# A Minibinder at the Nucleotide Cleft of Guanylate Kinase

A lysine in a glycine-rich, phosphate-binding loop is the landmark of guanylate kinase, the enzyme that transfers phosphate from ATP to GMP. The kinase studied here, from the Terrabacteria group, was the target of a 64-residue minibinder. All structures and effects on binding came from computation, and none was measured.

Target sequence: MRKGNLFVLSGPSGAGKGTLVARLLSVMPHLWLSVSATTRNPRPGERDGVSYYFFDKEQFQHAIDHDEMLEWASYAGNFYGTPRASVEEKRSRGIDVLLEIEVQGALQIKKKCPDAHLIFVETPSLSVLEARLRARNTEDEEAICKRLAQAELELSLKKEYNYVLVNDDLDTALHQLVDYITSSSH

Starting binder: QLREYIRSLIRALRMLAEMDANGEPDDAPASGPDDDDGGYPRNRRKFLEFYAAFFTEKIIEELQ

Here is the predicted structure of the unmutated complex.
């Protein structure tokens, strides 16, 4: 049985990654979306190994120190990351693994797992991205400008990725993503 | 390639300077609410510092 592939999906806010991932998982039942680890307490309805792997801070720090996190970051007094063990367990069983993480985490994966397939999702242009962010109608002008400035930094790193997917038409982007994953799994 | 790295570094440094000038908290999120990024949140300052360090390293590599 061949080792499962590792796919990493990144892209700026507003590129449609969440919708693409949901669609992708519904048509590719053998693709497993990675479950992140965190040190925050579970919320009502969350279950260990399903929503997150819930660590205490000492356990998480130990995992960092022993290279047991493929990528990690801190936020609001808690750690978040991708456990090596769960990814390797799935891959050893021939299961393809998908990580949906931002560029910083993706570049950590690239260093630790040079066989990972890094996929960057973008819109056809920055103006399309801006239009999508503004259509949400949830943020003021200052917040939109901050998101666009951040997106420009993320876009400057797409050359570090193995595959750049332009999400213009969702069905077309989905078929291209399925084709990429399928061709890589031979 | 070098010009792109320098431009990106300057952009990241300007964004960090703007955070300081606006008094943004050190734990401000990198993404807004209802983001479609999936995964887990990132600290905005650490996010920008990562980018600045990354582009600095790439510039040094290009000059060697």
């Amino acid at each position: 049985m061949r080792k499962g592939n590792l796919f990493v999906l990144s892209g700026p806010s507003g590129a449609g990654k969440g919708t693409l991932v949901a669609r992708l998982l519904s048509v590719m039942p053998h693709l497993w979306l990675s479950v992140s680890a965190t040190t925050r307490n579970p919320r009502p309805g969350e279950r260990d190994g399903v929503s997150y792997y819930f660590f205490d801070k000492e356990q998480f720090q130990h995992a960092i120190d022993h290279d047991e996190m493929l990528e990690w970051a801190s936020y609001a007094g808690n750690f978040y990351g991708t456990p090596r063990a769960s990814v390797e367990e799935k891959r050893s069983r021939g299961i393809d693994v998908l990580l949906e993480i931002e560029v910083q985490g993706a570049l950590q994966i690239k260093k630790k797992c040079p066989d990972a397939h890094l996929i960057f999702v973008e819109t056809p242009s920055l103006s399309v991205l801006e239009a999508r962010l503004r259509a949400r109608n949830t943020e003021d002008e200052e917040a939109i400008c901050k998101r666009l400035a951040q997106a420009e930094l993320e876009l400057s790193l797409k050359k570090e990725y193995n595959y750049v997917l332009v999400n213009d038409d969702l069905d077309t982007a989905l078929h291209q993503l399925v084709d990429y994953i399928t061709s890589s799994s031979h | 390639q070098l010009r792109e790295y320098i431009r990106s570094l300057i952009r990241a440094l300007r964004m960090l300077a703007e955070m300081d000038a606006n008094g943004e908290p050190d734990d401000a999120p990198a993404s807004g609410p209802d983001d479609d990024d999936g995964g887990y949140p990132r600290n905005r300052r650490k996010f920008l510092e990562f980018y600045a360090a990354f582009f600095t390293e790439k510039i040094i590599e290009e000059l060697q």

The binder had two helices joined by a long, aspartate-rich loop, from which Asp37 reached the target's landmark Lys17. Each design was made from, and compared with, the best sequence so far, called the parent sequence. All edits were in the binder.

## 1. Gly32Asp

The Gly32Asp design was set against the parent sequence, and its predicted binding was inferior. Gly32, in the binder's loop, had only grazed target Glu139 and Arg147, and the variant could not be placed reliably on the target. Aspartate may have restricted the backbone or added unwelcome charge to an already acidic loop.

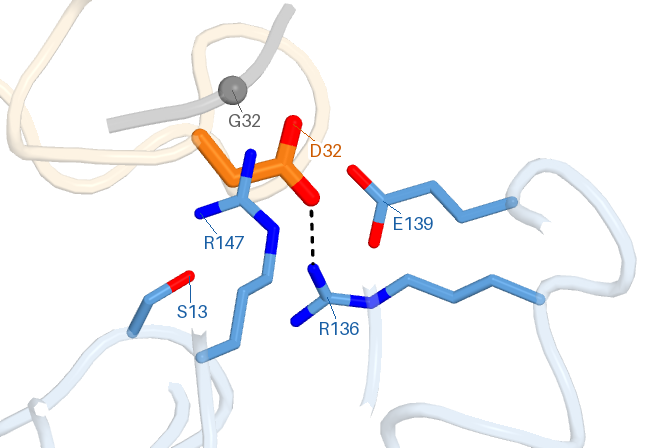
Gly32Asp, with the old residue in gray, the new one in orange, and target Ser13, Arg136, Glu139 and Arg147 in blue. Here and below, any dashes link polar atoms that lie close in one sampled model; the text counts only contacts that most of the models share.

## 2. Tyr51Pro

With Tyr51Pro, the binder was expected to bind far less tightly. Tyr51, in the second helix, had rested against target Val103, Leu153, Glu154 and Leu157. No dependable binding arrangement emerged for the variant. Proline lacks the amide hydrogen that a helix relies on, so it probably distorted the helix as well as removing the ring.

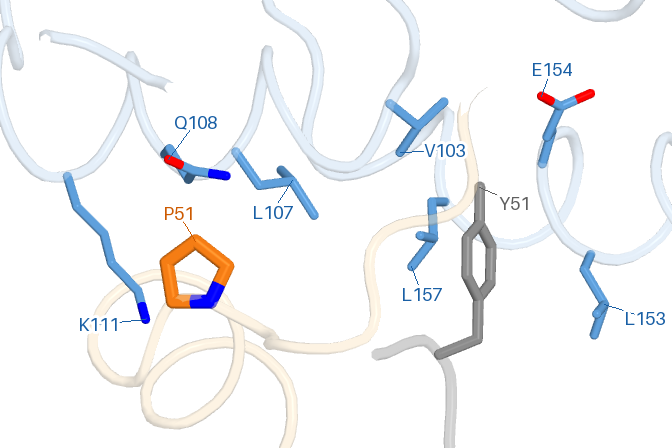
Tyr51Pro, laid onto the earlier design's pose, near target Val103, Leu153, Glu154 and Leu157.

## 3. Arg42Val

For Arg42Val, computed affinity was far higher than that of the parent sequence. The loop arginine had formed salt bridges with target Glu71 and Glu102 and touched Ala73, whereas valine simply lay against Glu102. Elsewhere, binder Asp36 gained a hydrogen bond to target Thr19, and binder Lys46 lost its bond to target Ser74.

The salt bridges may not have repaid the cost of confining and desolvating arginine, and a compact branched residue may have let the loop settle better. This design became the parent sequence.

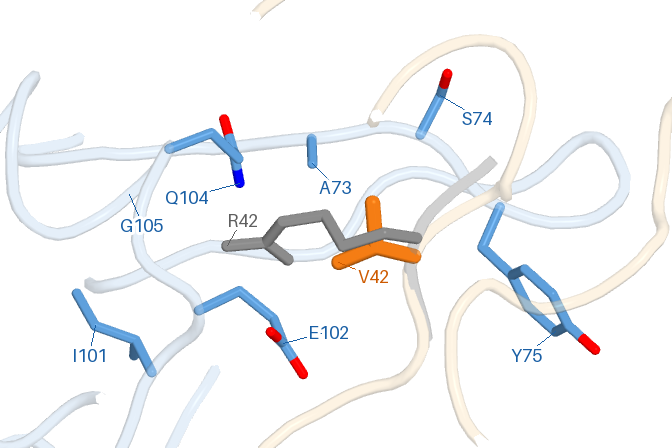
Arg42Val beside target Ala73, Ser74 and Glu102.

## 4. Tyr40Val

Following Tyr40Val, the binder was predicted to bind much more weakly. The loop tyrosine had hydrogen-bonded to target Glu71 and lain against Glu71, Ala73, Tyr80 and Gly81. Valine reached only Tyr80 and Gly81. Binder Asp37 also lost its salt bridge to target Lys17, suggesting that the ring helped position the neighboring loop.

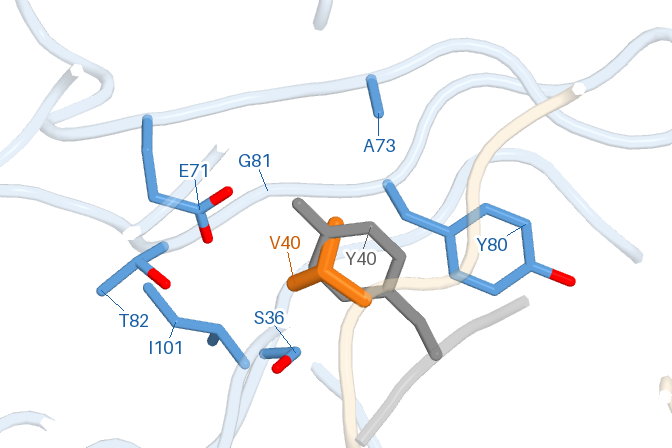
Tyr40Val among target Glu71, Ala73, Tyr80 and Gly81.

## 5. Tyr5Arg + Phe47Thr + Tyr51Val

Compared with the parent sequence, Tyr5Arg + Phe47Thr + Tyr51Val showed superior modelled binding. In the first helix, position 5 exchanged packing against target Lys159 for a salt bridge to Glu160. In the second, Thr47 met target Gln104, whereas phenylalanine had met Gln150 and Glu154. Val51 kept target Leu153 and Leu157 but no longer reached Val103 or Glu154.

The new charge pair may have helped, but no edit could be credited alone, and a gain at one position could have hidden a loss at another. All three were carried forward.

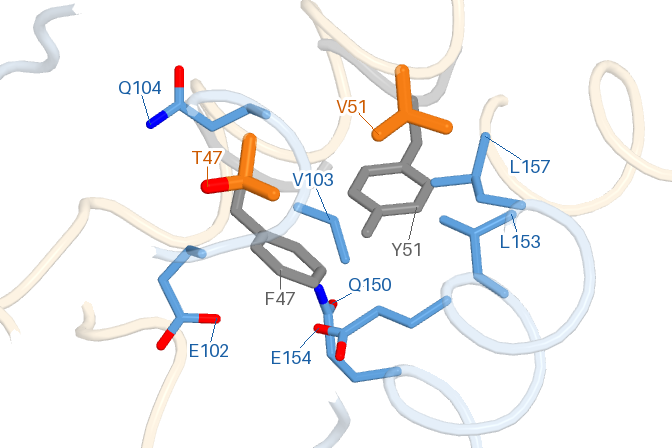
Tyr51Val and Phe47Thr near target Gln104, Gln150, Leu153, Glu154 and Leu157.

## 6. Asp35Gln + Phe50Asn

With Asp35Gln + Phe50Asn, looser binding was expected. In the loop, Asp35 had a hydrogen bond to target Ser13 and a salt bridge to Arg136, while neutral glutamine found no lasting partner. In the second helix, Phe50 had covered target Gln104, Leu107 and Gln108, while asparagine kept only Gln104, adding a hydrogen bond to it. Lost charge pairing, lost nonpolar surface or both could have been responsible.

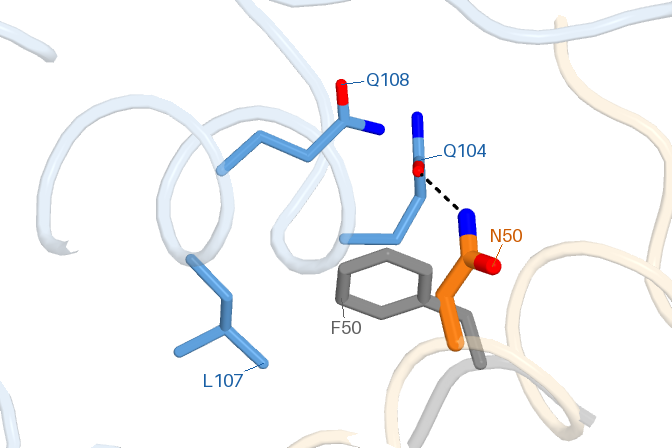
Phe50Asn opposite target Gln104, Leu107 and Gln108.

## 7. Asn43Ser + Val51Tyr

Asn43Ser + Val51Tyr had higher predicted affinity than the parent sequence. Loop residue Asn43 had shared a backbone hydrogen bond with target Ser74, and serine only brushed that region. The restored Tyr51 extended beyond target Leu153 and Leu157 to Val103, Gln104 and Glu154, hydrogen-bonding to Glu154 and the backbone of Gln104.

A ring tipped with a hydroxyl suits a nonpolar patch with a polar rim, making tyrosine the likelier contributor, although the edits were not separated. Both entered the parent sequence.

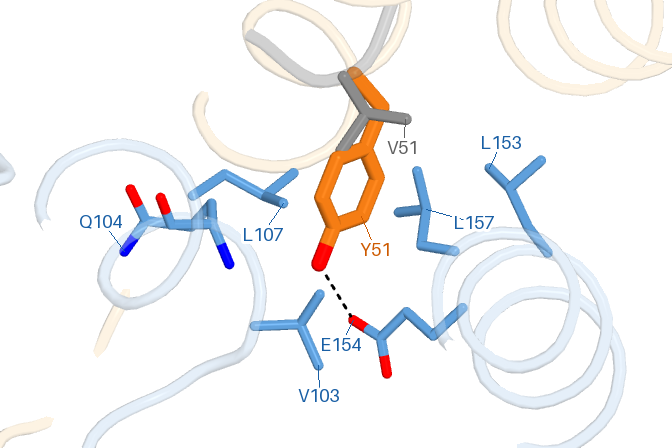
Val51Tyr among target Val103, Gln104, Leu153, Glu154 and Leu157.

## 8. Asp27Leu + Val42Ser + Phe50Tyr

Following Asp27Leu + Val42Ser + Phe50Tyr, modelled binding was much weaker. Loop position 27 lost its contact with target Ala76, Ser42 hydrogen-bonded to target Glu102 instead of packing against it, and Tyr50 kept the same neighbors as phenylalanine. Binder Asp35 also lost its bonds to target Ser13 and Arg136. A disturbed loop was a plausible cause, but it could not be traced to one edit.

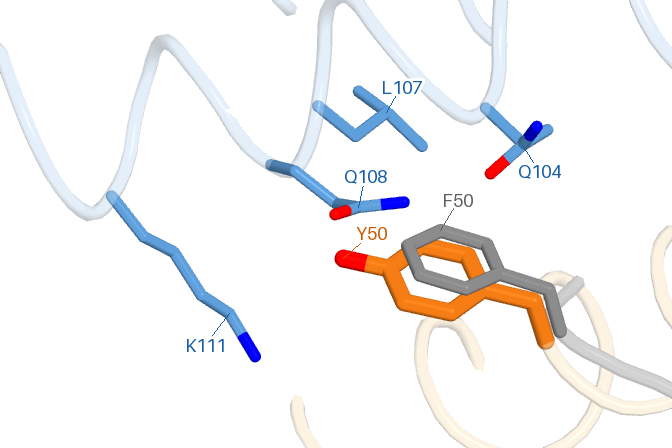
Phe50Tyr beside target Gln104, Leu107, Gln108 and Lys111.

## 9. Tyr51Asn

Set against the parent sequence, Tyr51Asn was computed to be the inferior binder. Asparagine touched only target Leu153, giving up tyrosine's broader packing and its hydrogen bonds to Gln104 and Glu154. This single edit suggested that a short polar side chain could not stand in for the ring's reach and nonpolar surface.

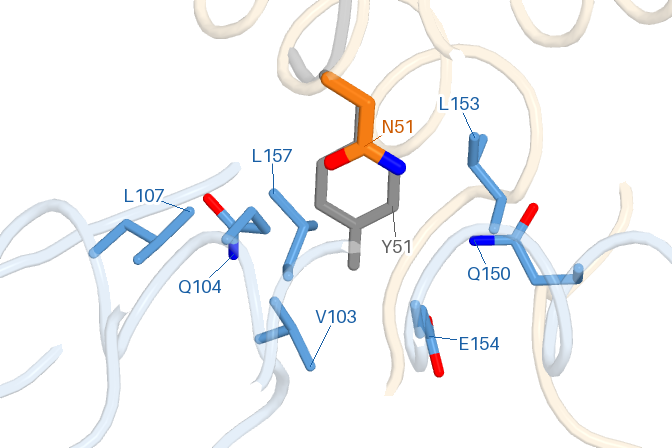
Tyr51Asn near target Val103, Gln104, Leu153, Glu154 and Leu157.

## 10. Phe54Gly

With Phe54Gly, the binder was expected to hold the target less tightly. Phe54, a helical turn beyond Tyr51, had lain against target Leu107, Leu157 and Glu160, and glycine made no persistent contact. Removing the ring probably uncovered the leucines, and glycine may also have loosened the helix.

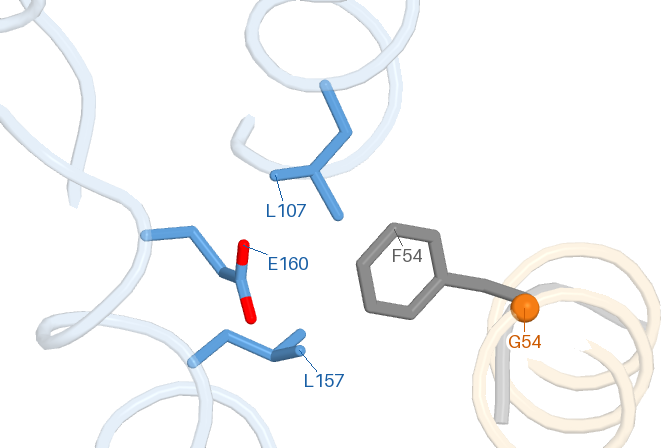
Phe54Gly opposite target Leu107, Leu157 and Glu160.

## 11. Ala12Ser + Arg44Ile

For Ala12Ser + Arg44Ile, predicted affinity was far lower. In the first helix, Ser12 sat against target Leu153, which alanine had scarcely reached. In the second, Arg44 had lain along target Lys146, whereas isoleucine had no stable partner. Binder Ser8 also lost its hydrogen bond to target Ser156, and binder Arg11 its packing on target Leu153. These losses hinted that the first helix had shifted, though either edit could have caused that.

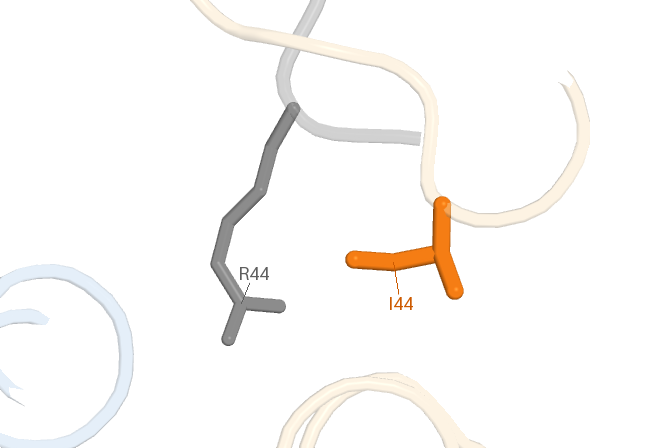
Arg44Ile, with the old binder laid onto the new pose and no target residue close enough to be drawn.

## 12. Asp27Asn + Phe54Ile

After Asp27Asn + Phe54Ile, the binder was predicted to bind far more weakly. Asn27 preserved the contact with target Ala76, but Ile54 kept only target Leu107, losing Leu157 and Glu160. Binder Lys58 gained a salt bridge to target Glu160, while binder Asp36 lost contacts with target Gly18 and the Thr19 backbone. Isoleucine apparently could not span the surface the ring had covered, though the lost charge at position 27 may also have mattered.

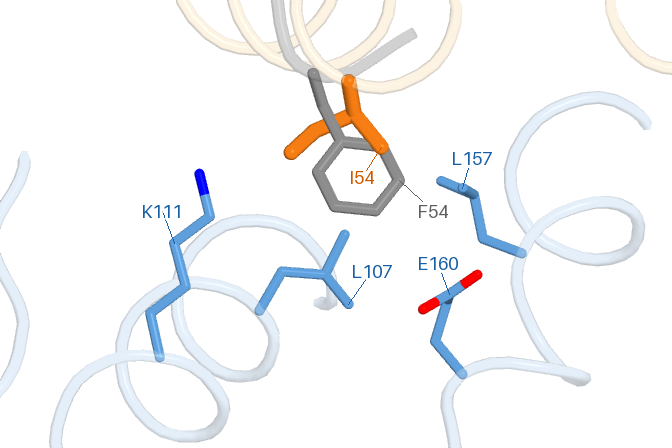
Phe54Ile near target Leu107, Lys111, Leu157 and Glu160.

## 13. Asp27Ile + Lys46Asn

The Asp27Ile + Lys46Asn design was weighed against the parent sequence, and its computed binding was inferior. Ile27 left target Ala76 and only skimmed Tyr75. In the second helix, Asn46 hydrogen-bonded to target Ser74, which lysine had hardly touched. Binder Asp35 lost its bonds to target Ser13 and Arg147, while binder Asp37 gained a salt bridge to target Arg136. This mix of gains and losses did not clearly explain the result.

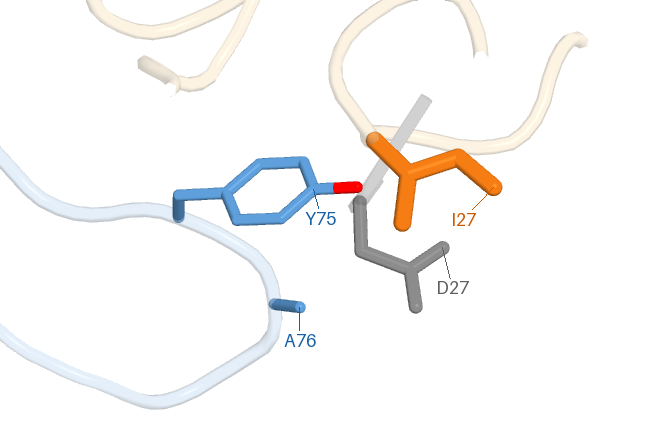
Asp27Ile beside target Tyr75 and Ala76.

## 14. Asp34Glu

With Asp34Glu, the binder was expected to bind about as tightly as before. The loop aspartate had made a backbone hydrogen bond to target Arg136, and glutamate instead leaned on target Thr138. With its charge preserved, the position seemed to tolerate a longer side chain. The parent sequence was retained.

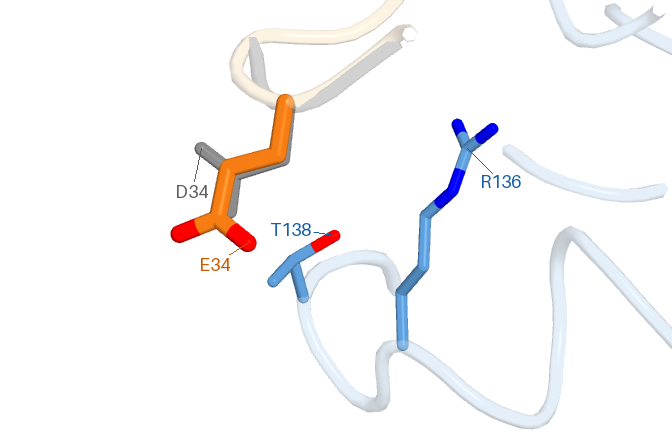
Asp34Glu beside target Arg136 and Thr138.

## 15. Asp35Tyr + Pro41Leu + Val42Phe

Asp35Tyr + Pro41Leu + Val42Phe gave far lower modelled affinity. Tyr35 made no lasting contact, forfeiting the hydrogen bond to target Ser13 and the salt bridges to Arg136 and Arg147. Leu41 kept target Tyr75 but lost Tyr80, and Phe42 added target Ala73 to its Glu102 contact. Removing a carboxylate from between arginines was a plausible cost, although the three loop edits were not separated.

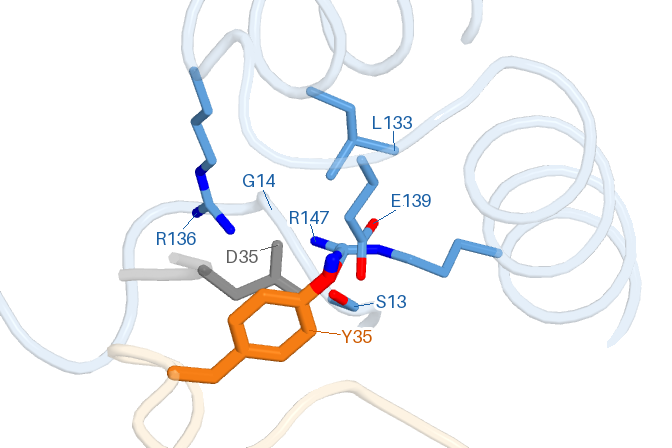
Asp35Tyr near target Ser13, Arg136, Glu139 and Arg147.

## What the target asked of a binder

Design 7 was the best overall, with a confidently modelled interface and far better predicted binding than the start. It differed from the start by Tyr5Arg + Arg42Val + Asn43Ser + Phe47Thr.

Final binder: QLRERIRSLIRALRMLAEMDANGEPDDAPASGPDDDDGGYPVSRRKTLEFYAAFFTEKIIEELQ

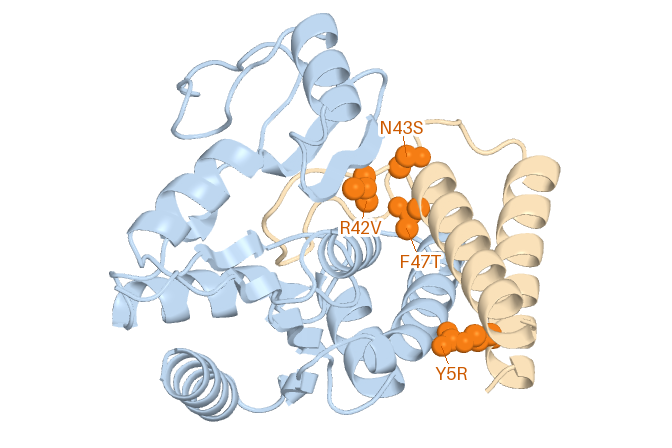
The final complex, with the target in pale blue, the binder in pale orange and the side chains that differ from the start as orange spheres.

The predictions favored an acidic binder loop in the phosphate-binding site. Asp35 paired with target Arg136 and Arg147, Asp36 met the target backbone from Lys17 to Thr19, and Asp37 paired with target Lys17. Support for these roles came from contacts and combined edits. Single edits gave firmer support for tyrosine over valine at binder position 40, against target Glu71 and Tyr80, and for valine over arginine at position 42, despite its acidic neighbors.

On the second helix, the predictions favored aromatic side chains over target Leu107, Leu153 and Leu157: Tyr51 with its hydrogen bonds, Phe54 and, less certainly, Phe50. They disfavored proline or asparagine at binder position 51, glycine at 54 and aspartate at 32. Replacing binder Asp27, Asp35 or Arg44 also accompanied weaker predicted binding, though always alongside other edits. Overall, the favored binder set carboxylates against the phosphate site and rings against the leucines, with a compact nonpolar residue beside target Glu102.